The target is a Tox-REase-5 domain-containing protein from Morganellaceae: MPVPLFFAVPAIAAAFEYTLTAMAGIAIGVGVGVGINEATKDKEDEKDNAKSDTEVITSSRTKCKECPAIGNVSPYWEVVSISAISTIYQIQICNSVYDAATNRIQVWNCKVVRFDGWKPEQCLFLEAKAKHKQFFKNGTPQGWWVGHESMQNQAQRQQNVCISFEGIPNSHWHFMEAEIAAYYSNVFSIHTNIKVFHTPFVE

The starting binder is an antibody Fv: VH: QVQLVQSGAEVKKPGASVKVSCKAFGYTFTDRNIHWVRQAPGQGLEWVGWISPGNGQTNYAQKFQGRVTMTRDTSISTAYMELSRLRSDDTAVYYCARYDLESGRLAGLAYWGQGTMVTVSS VL: DIQMTQSPSSVSASVGDRVTIACRASQSISDELNWYQQRPGKAPQLLIYAGSKLHSGVPSRFSGSGSGTDFTLTINSLQPEDFATYYCQQDIDITVTFGGGTKLEIK

Folding the sequences together gives this model.
């Protein structure tokens, strides 16, 4: 396994809203080889060929011509440090590769910015956000929750990456919870390359 | 065929502002970022920032935060860089420049304007 | 910001010589390094991108190598038109920084 070049571990920026939970075995069905293969098949189906993101690229003579970010996006392994539900959701949204033996998930680096997922054929970055309702009251983030600022900073960094590649790549943010998706769809509307989705978790 | 044509030389007094223009030819102006780079006499190249003409988003070097403003007019394919509160060490040639793409990658700043000399003297 | 340090600051050489110019980044930039040539009174011209890839129309006597923090520009057989100042530039970050330059002078 190649050791990717790291300048810092950026995934910890959101650590204040998560507790580390070991996720070993959930994504691969420990002790069942067929479960591993089926999880891979499910991830491939989940990865997109029937989903709205893939339909955009497959239905469209308007898909991006050339993706200048290809060749500048590299995978690296990250020790899982977030909740079990957050990890499972990230795997579902991004079709992430997970190594149960080392409790590591493959994520992506581009221009010293971390992304949960990368779809090079669509010139598309992905982010997965599981549960955040506990940080909201009356439809807005609670004042004590520092994760709101971290969320905004993460979106700004990703927007800057997209623009640095001539505005061609996009970053899709999938939220498990509808009211959280609605809130951040409005907050991120200033980011021309960020699109927010409500994407329910599929058991 | 890509060409960037800049406005003419400027002489300014300390404390004034200067606005340099960069008109783009030979490509769709909104498709590519415009970078601004300056060079003081006898010195090296210094990046000032970039603007994305499609949405007007900017990114400035920290040294220039609060003094530089980059804008554009898409109807005439022109980018602008304005530097305020000028001082003598802002005397430099100011270039606009644009990246090229080769083999699906950003291939460096391949297209440069001719440069605009800005002289700040009392 | 990522600092880019070039060495030497100047070098004297003769036509036909082989010259090597170094560029060091303050932290790893993978292969995200570009090289430029600037003749007196002219705008810079791109030579090398992605550490080692020759930009279209650049003579093959120019080559780039390195990755991580240490990069090298080599000119294998100097021509009269090669006497200029050379700059490295990182673009791994959304900000851009240039090296201080290396002036190549005729001996």
């Amino acid at each position: 396994m190649p050791v990717p070049l790291f300048f810092a571990v950026p995934a910890i920026a959101a650590a204040f809203e998560y507790t580390l939970t070991a996720m070993a075995g959930i994504a691969i069905g420990v002790g069942v080889g067929v479960g591993i293969n089926e999880a891979t098949k499910d991830k491939e189906d989940e990865k997109d060929n029937a989903k709205s993101d893939t339909e955009v690229i497959t239905s469209s003579r308007t898909k991006c011509k050339e993706c200048p970010a290809i060749g500048n996006v590299s995978p690296y392994w990250e020790v899982v440090s977030i909740s079990a539900i957050s990890t499972i959701y990230q795997i579902q949204i991004c079709n992430s590769v997970y190594d149960a033996a080392t409790n590591r998930i493959q994520v992506w680096n581009c221009k010293v910015v971390r992304f949960d997922g990368w779809k090079p054929e669509q010139c598309l970055f992905l982010e997965a956000k599981a549960k955040h309702k506990q940080f909201f009251k009356n439809g807005t983030p609670q004042g004590w929750w520092v994760g709101h600022e971290s969320m905004q900073n993460q979106a700004q960094r990703q927007q800057n990456v997209c623009i640095s590649f001539e505005g061609i790549p996009n970053s899709h943010w999938h939220f498990m919870e509808a009211e959280i998706a609605a809130y951040y769809s409005n907050v991120f509307s200033i980011h021309t390359n960020i699109k927010v989705f409500h994407t329910p978790f599929v058991e | 065929q890509v060409q960037l044509v800049q406005s003419g030389a400027e002489v300014k007094k300390p404390g004034a502002s200067v606005k340099v223009s960069c008109k783009a030819f030979g490509y769709t102006f909104t498709d590519r970022n415009i970078h601004w780079v300056r060079q003081a006499p006898g010195q090296g190249l210094e990046w000032v920032g970039w603007i994305s003409p499609g949405n007007g988003q900017t990114n400035y070097a920290q040294k220039f935060q609060g003094r530089v403003t980059m804008t554009r007019d898409t109807s005439i394919s022109t980018a602008y860089m304005e530097l305020s509160r000028l001082r003598s060490d802002d005397t430099a040639v100011y270039y606009c420049a644009r990246y090229d793409l080769e083999s699906g990658r950003l291939a460096g700043l391949a297209y440069w304007g001719q440069g605009t000399m800005v002289t700040v003297s009392s | 910001d990522i600092q880019m340090t070039q060495s030497p600051s100047s070098v004297s050489a003769s036509v036909g010589d082989r010259v090597t110019i170094a560029c060091r980044a303050s932290q790893s930039i993978s292969d995200e390094l570009n090289w430029y040539q600037q003749r007196p009174g002219k705008a810079p011209q791109l030579l090398i991108y992605a550490g080692s890839k020759l930009h279209s129309g650049v003579p093959s006597r120019f080559s780039g190598s390195g990755s991580g923090t240490d990069f090298t520009l080599t000119i294998n057989s100097l021509q009269p038109e090669d006497f200029a100042t050379y700059y490295c530039q990182q673009d791994i970050d959304i900000t851009v920084t240039f090296g201080g330059g290396t002036k190549l002078e005729i001996k």

The site joins helical residues at I70–N72 and around Q159–S164 with loops carrying E66–A69, K111, V112, F165–I168, T192 and N193. Binder residues are always marked heavy or light, and all others belong to the target. Numbering is sequential along each chain. Every structure and binding outcome here is computed, not measured. Each mutant is compared with its parent, the best design so far.

## Mutant 1: heavy R32N

Heavy R32, in CDR-H1, lies against E166. The R32N mutant shows greatly reduced predicted binding, and no reliable complex emerges. Asparagine probably lacks the reach and positive charge that suit arginine to this acidic neighbour.

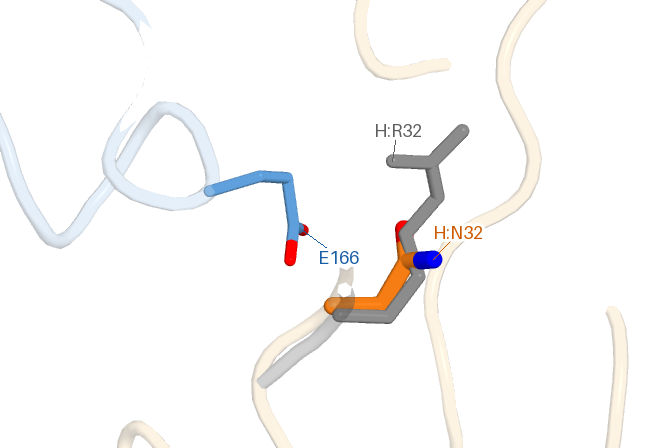
Heavy R32N beside E166, with the old side chain gray, the new one orange and the target blue. Here and below, any dashes link polar atoms that lie close in one sampled model; a bond that most other predictions lack is treated as absent in the text.

## Mutant 2: heavy R32L

Leucine now replaces the same arginine beside E166. Under heavy R32L, modelled affinity moves sharply downward, and the pose is again uncertain. Neither a polar nor a hydrophobic neutral residue stands in for arginine, suggesting that charge or length matters in this parent.

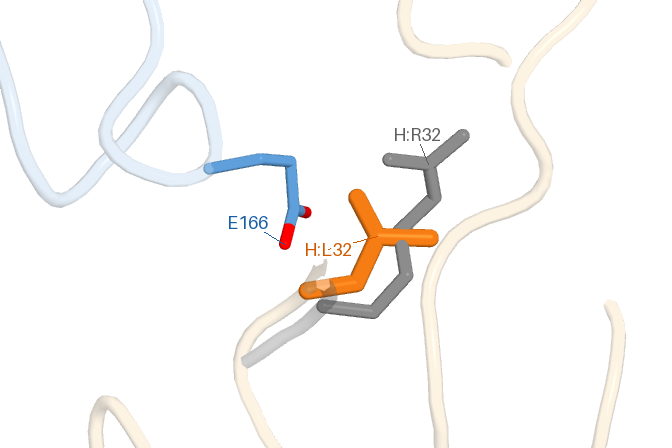
Heavy R32L beside target E166.

## Mutant 3: heavy Q57T

Heavy Q57T alters a CDR-H2 glutamine that hydrogen-bonds to Q159 and N160 and rests on I163. The binder's predicted grip is much loosened, with no dependable pose. Threonine is polar too, but probably too short to reach the same partners.

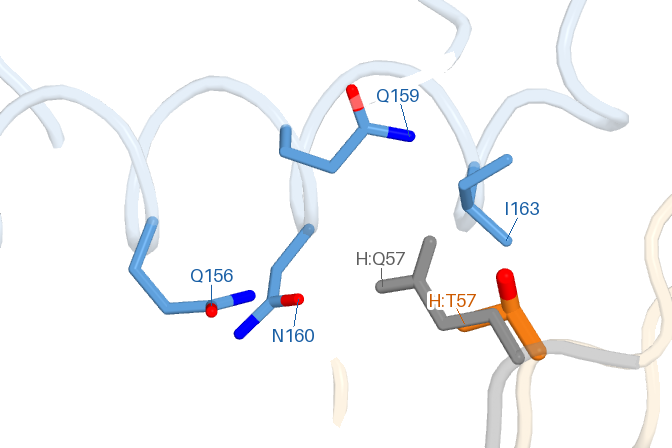
Heavy Q57T with target Q156, Q159, N160 and I163.

## Mutant 4: heavy N33S/Q57S

Serines replace that glutamine and heavy N33 of CDR-H1. The asparagine hydrogen-bonds to the I163 backbone, lies against E166 and bonds to it through its own backbone. By prediction, heavy N33S/Q57S is likely a setback.

The pose shifts. Heavy S33 bonds to the E166 backbone, heavy S57 to N193 and heavy H35 to E166, while heavy W50 gains contact with E166 and G167. These gains apparently fail to repay the losses, which include heavy R32 against E166 and the bonds from heavy N55 to T192 and light D91 to K111.

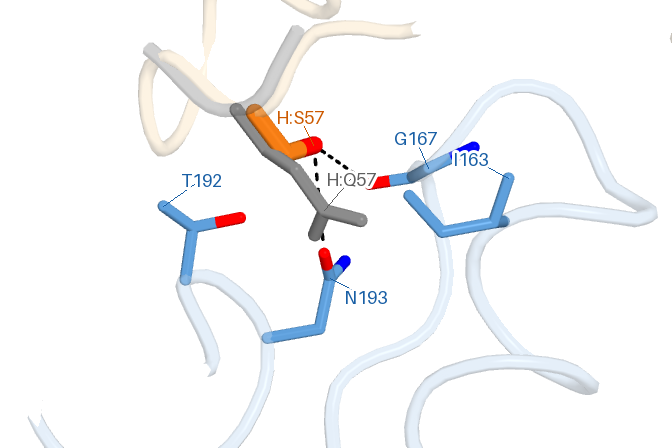
Heavy Q57S with target I163, G167, T192 and N193.

## Mutant 5: heavy R105Y/L106V

In CDR-H3, heavy R105 grazes P68, G71 and N72, and heavy L106 packs against F165. In the model, R105Y/L106V seems to diminish affinity severely, leaving no trustworthy complex. Valine may fall short of F165, or tyrosine may fit poorly, but the effects cannot be separated.

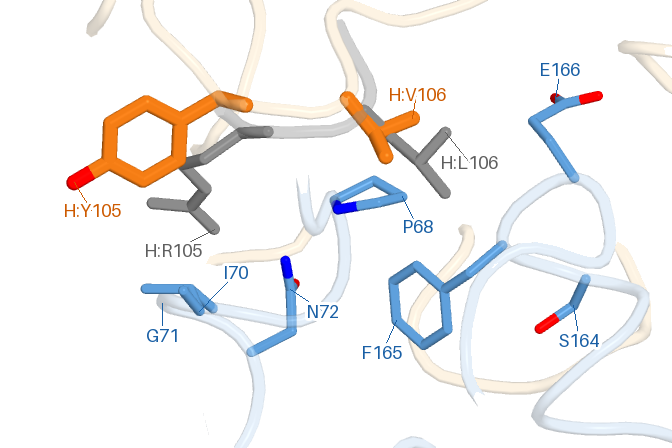
Heavy R105Y/L106V with target P68, I70–N72 and S164–E166.

## Mutant 6: heavy G104F/light I94Y

Aromatic rings replace heavy G104, which skims E66, C67 and P68, and light I94 of CDR-L3, which meets N160, V161 and S164. The affinity prediction reads steeply down, and the binder's placement is unresolved. Either ring could crowd a space that accepts the smaller residue.

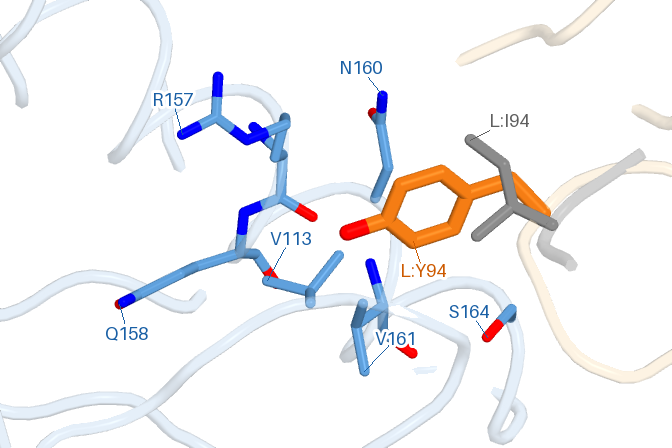
Light I94Y near target N160, V161 and S164.

## Mutant 7: heavy N33K

Lysine replaces the asparagine that links CDR-H1 to I163 and E166. The heavy N33K mutant shows far weaker computed binding and no settled pose. Although E166 offers an opposite charge, lysine is probably too long for a position so close to the target backbone.

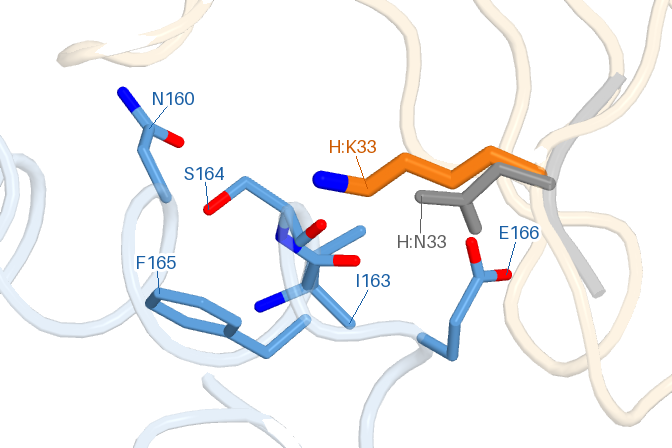
Heavy N33K with target N160 and I163–E166.

## Mutant 8: heavy Y99F

Heavy Y99F removes the hydroxyl from a CDR-H3 tyrosine that only brushes E166. Under this change, expected affinity hardly moves, and the parent is retained. Phenylalanine makes the same glancing contact, so the hydroxyl appears to contribute little here.

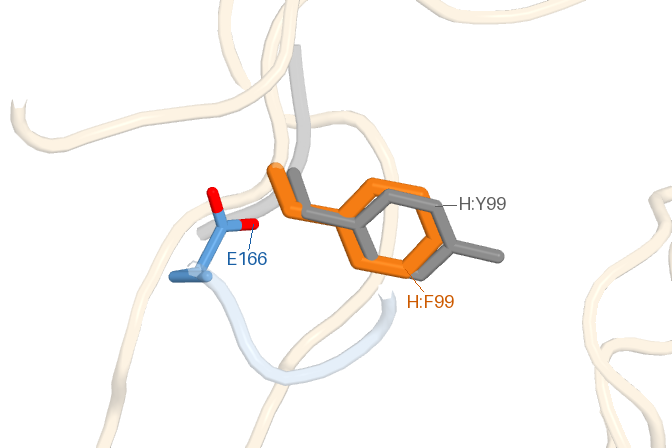
Heavy Y99F beside target E166.

## Mutant 9: heavy L106T

The binder is altered by heavy L106T, at the leucine resting on F165. Its modelled grip is thereby loosened greatly, and no credible pose remains. Threonine, like the earlier valine, is shorter and branches near the backbone, which suggests that F165 needs leucine's hydrophobic reach.

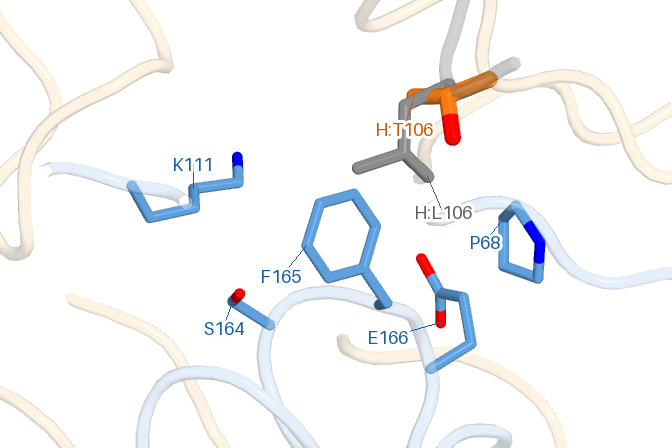
Heavy L106T with target P68, K111 and S164–E166.

## Mutant 10: heavy L101I/light I92F

These changes affect marginal contacts, heavy L101 with P68 and light I92 with K111 and V112. The pair is likely an improvement in predicted binding, and becomes the parent.

Heavy I101 now packs against E66, P68 and E166, and light F92 against V112. Different branching and a broader ring plausibly fill loose spaces, though neither change can be credited alone.

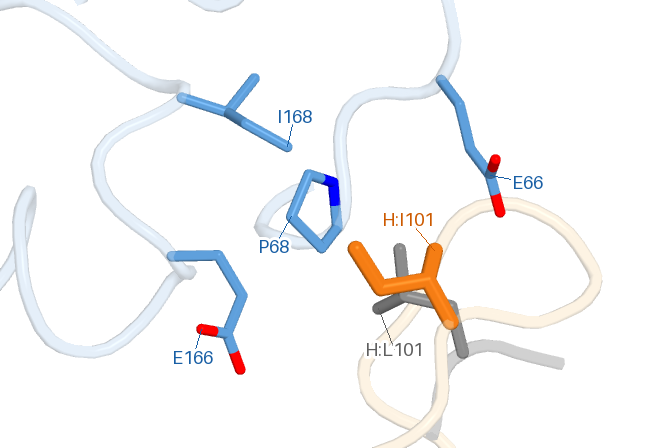
Heavy L101I with target E66, P68, E166 and I168.

## Mutant 11: heavy G104D

In this parent, heavy G104 lightly follows the stretch from E66 to G71. G104D seems to enhance computed affinity and is carried forward.

The aspartate rests on I70, and its backbone hydrogen-bonds to that of G71. Heavy R105 also gains a bond to the G71 backbone, while light D93 leaves V112. Replacing a flexible glycine may steady CDR-H3 for this pairing without the bulk of phenylalanine.

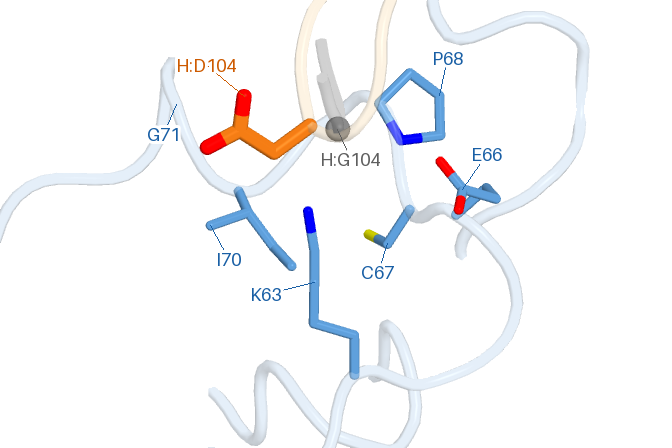
Heavy G104D with target E66–P68, I70 and G71.

## Mutant 12: heavy W50Y/R105V

Heavy W50, in CDR-H2, covers I163 and S164, while heavy R105 bonds to the G71 backbone. For W50Y/R105V, the affinity forecast is sharply down, and the complex cannot be placed reliably. The smaller ring, the loss of arginine's long polar side chain, or both may be responsible.

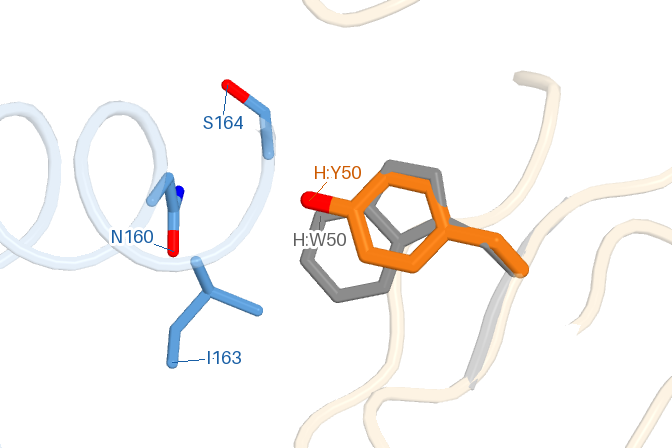
Heavy W50Y with target N160, I163 and S164.

## Mutant 13: light I94P/V96Y

Light I94 lies against N160 and S164, whereas light V96 has no persistent target contact. The I94P/V96Y mutant shows greatly improved predicted binding and becomes the parent.

Light P94 meets N160 and I163, and light Y96 packs against S164 and hydrogen-bonds to its backbone. Proline may stiffen CDR-L3 while tyrosine spans a gap that valine cannot, but their shares are unknown.

The pose also shifts. Heavy N33 trades its earlier hydrogen bonds for one to the E166 backbone. Heavy H35 bonds to E166 and heavy W50 leans on it, while heavy R32 loses touch with it. Mutant 4 rearranges similarly, so this network alone probably does not explain the gain.

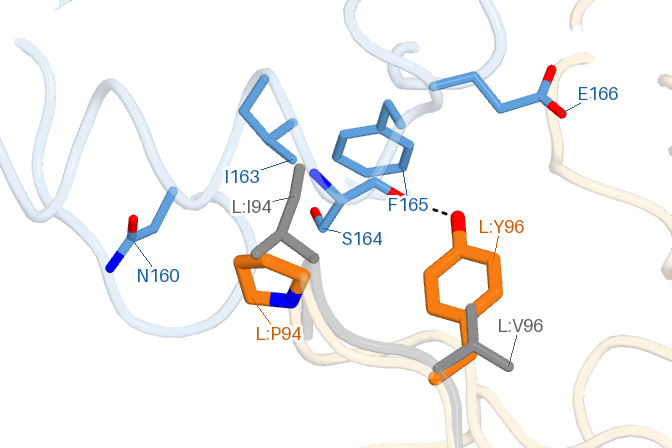
Light I94P/V96Y with target N160 and I163–E166.

## Mutant 14: heavy D104G/light D91Q

Heavy D104 contacts I70 and the G71 backbone, and light D91 bonds to K111 through its own backbone. Under these changes, modelled affinity stays about level, and the parent is kept.

Heavy G104 makes backbone bonds with I70 and G71, and light Q91 keeps the bond to K111. The packing of heavy R105 on N72 and the salt bridge from light E32 to K111 are lost. Backbone bonds need no particular side chain, which may explain the tolerance.

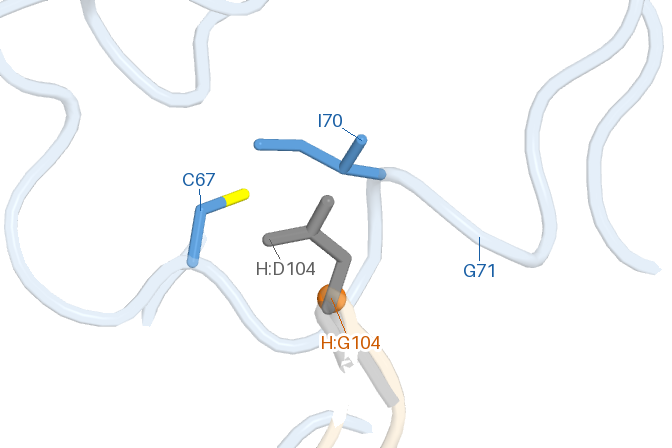
Heavy D104G with target C67, I70 and G71.

## Mutant 15: heavy R105H/light P94V

The changes fall on heavy R105, which lies along G71 and N72 and bonds to N72, and light P94, which rests on N160 and I163. The expected grip is loosened markedly.

Heavy H105 keeps only G71, and light V94 meets K111, N160 and V161. The pose shifts, restoring the starting contacts around E166 even though light Y96 remains. Proline's rigidity, arginine's reach or both may be needed to hold the parent's orientation.

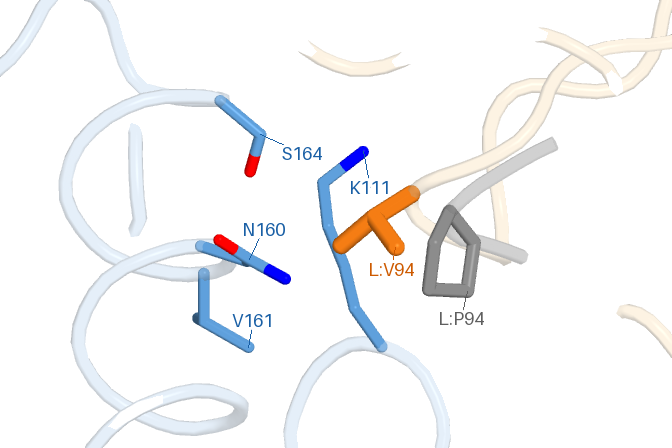
Light P94V with target K111, N160, V161 and S164.

## Mutant 16: heavy R105T/light E32Q

Heavy R105 and light E32 of CDR-L1 both hydrogen-bond to N72, and the glutamate also forms a salt bridge with K111. The paired change is likely a major setback to predicted binding, yielding no convincing pose. Threonine may not reach N72, and neutral glutamine cannot keep the salt bridge, so either could account for the loss.

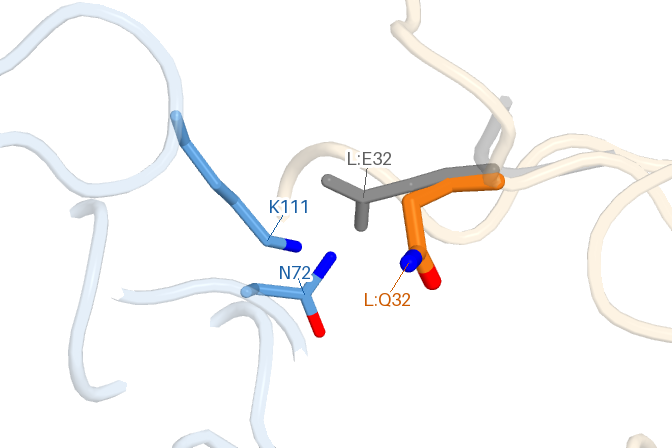
Light E32Q with target N72 and K111.

## The resulting design

The best design is mutant 13, which carries heavy L101I/G104D and light I92F/I94P/V96Y and is predicted to bind far better than the start: VH: QVQLVQSGAEVKKPGASVKVSCKAFGYTFTDRNIHWVRQAPGQGLEWVGWISPGNGQTNYAQKFQGRVTMTRDTSISTAYMELSRLRSDDTAVYYCARYDIESDRLAGLAYWGQGTMVTVSS VL: DIQMTQSPSSVSASVGDRVTIACRASQSISDELNWYQQRPGKAPQLLIYAGSKLHSGVPSRFSGSGSGTDFTLTINSLQPEDFATYYCQQDFDPTYTFGGGTKLEIK

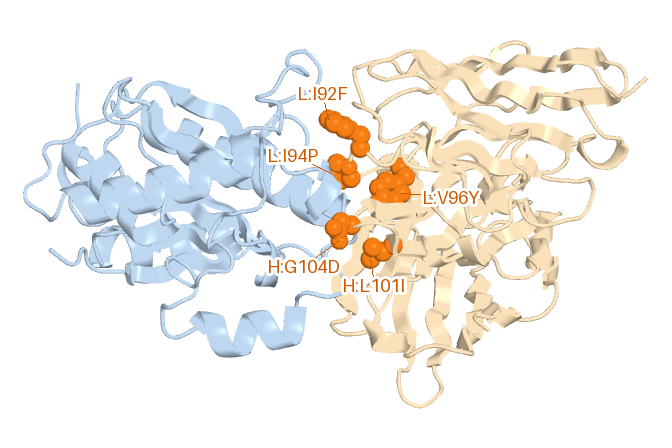
The final complex, with the target pale blue, the binder pale orange and the changed side chains as orange spheres.

The predictions favor a binder that surrounds E166 with hydrogen-bonding residues at heavy N33 and H35 and aromatic rings at heavy W50 and Y99. They favor hydrophobic packing from heavy I101 on P68, heavy L106 on F165 and light F92 beside K111, with light P94 and Y96 together along the N160–S164 helix. Long polar side chains complete the interface: heavy Q57 reaches T192 and N193, heavy R105 reaches N72, and acidic light E32 pairs with K111. Heavy 104 and light 91 appear to work largely through their backbones.

The predictions argue against shortening heavy Q57 or L106, placing lysine at heavy 33 and, in the starting pose, replacing heavy R32 with a shorter neutral residue. They also disfavor aromatic rings at heavy 104 and light 94 together, and every tested replacement of heavy R105, although each of those comes with a second change.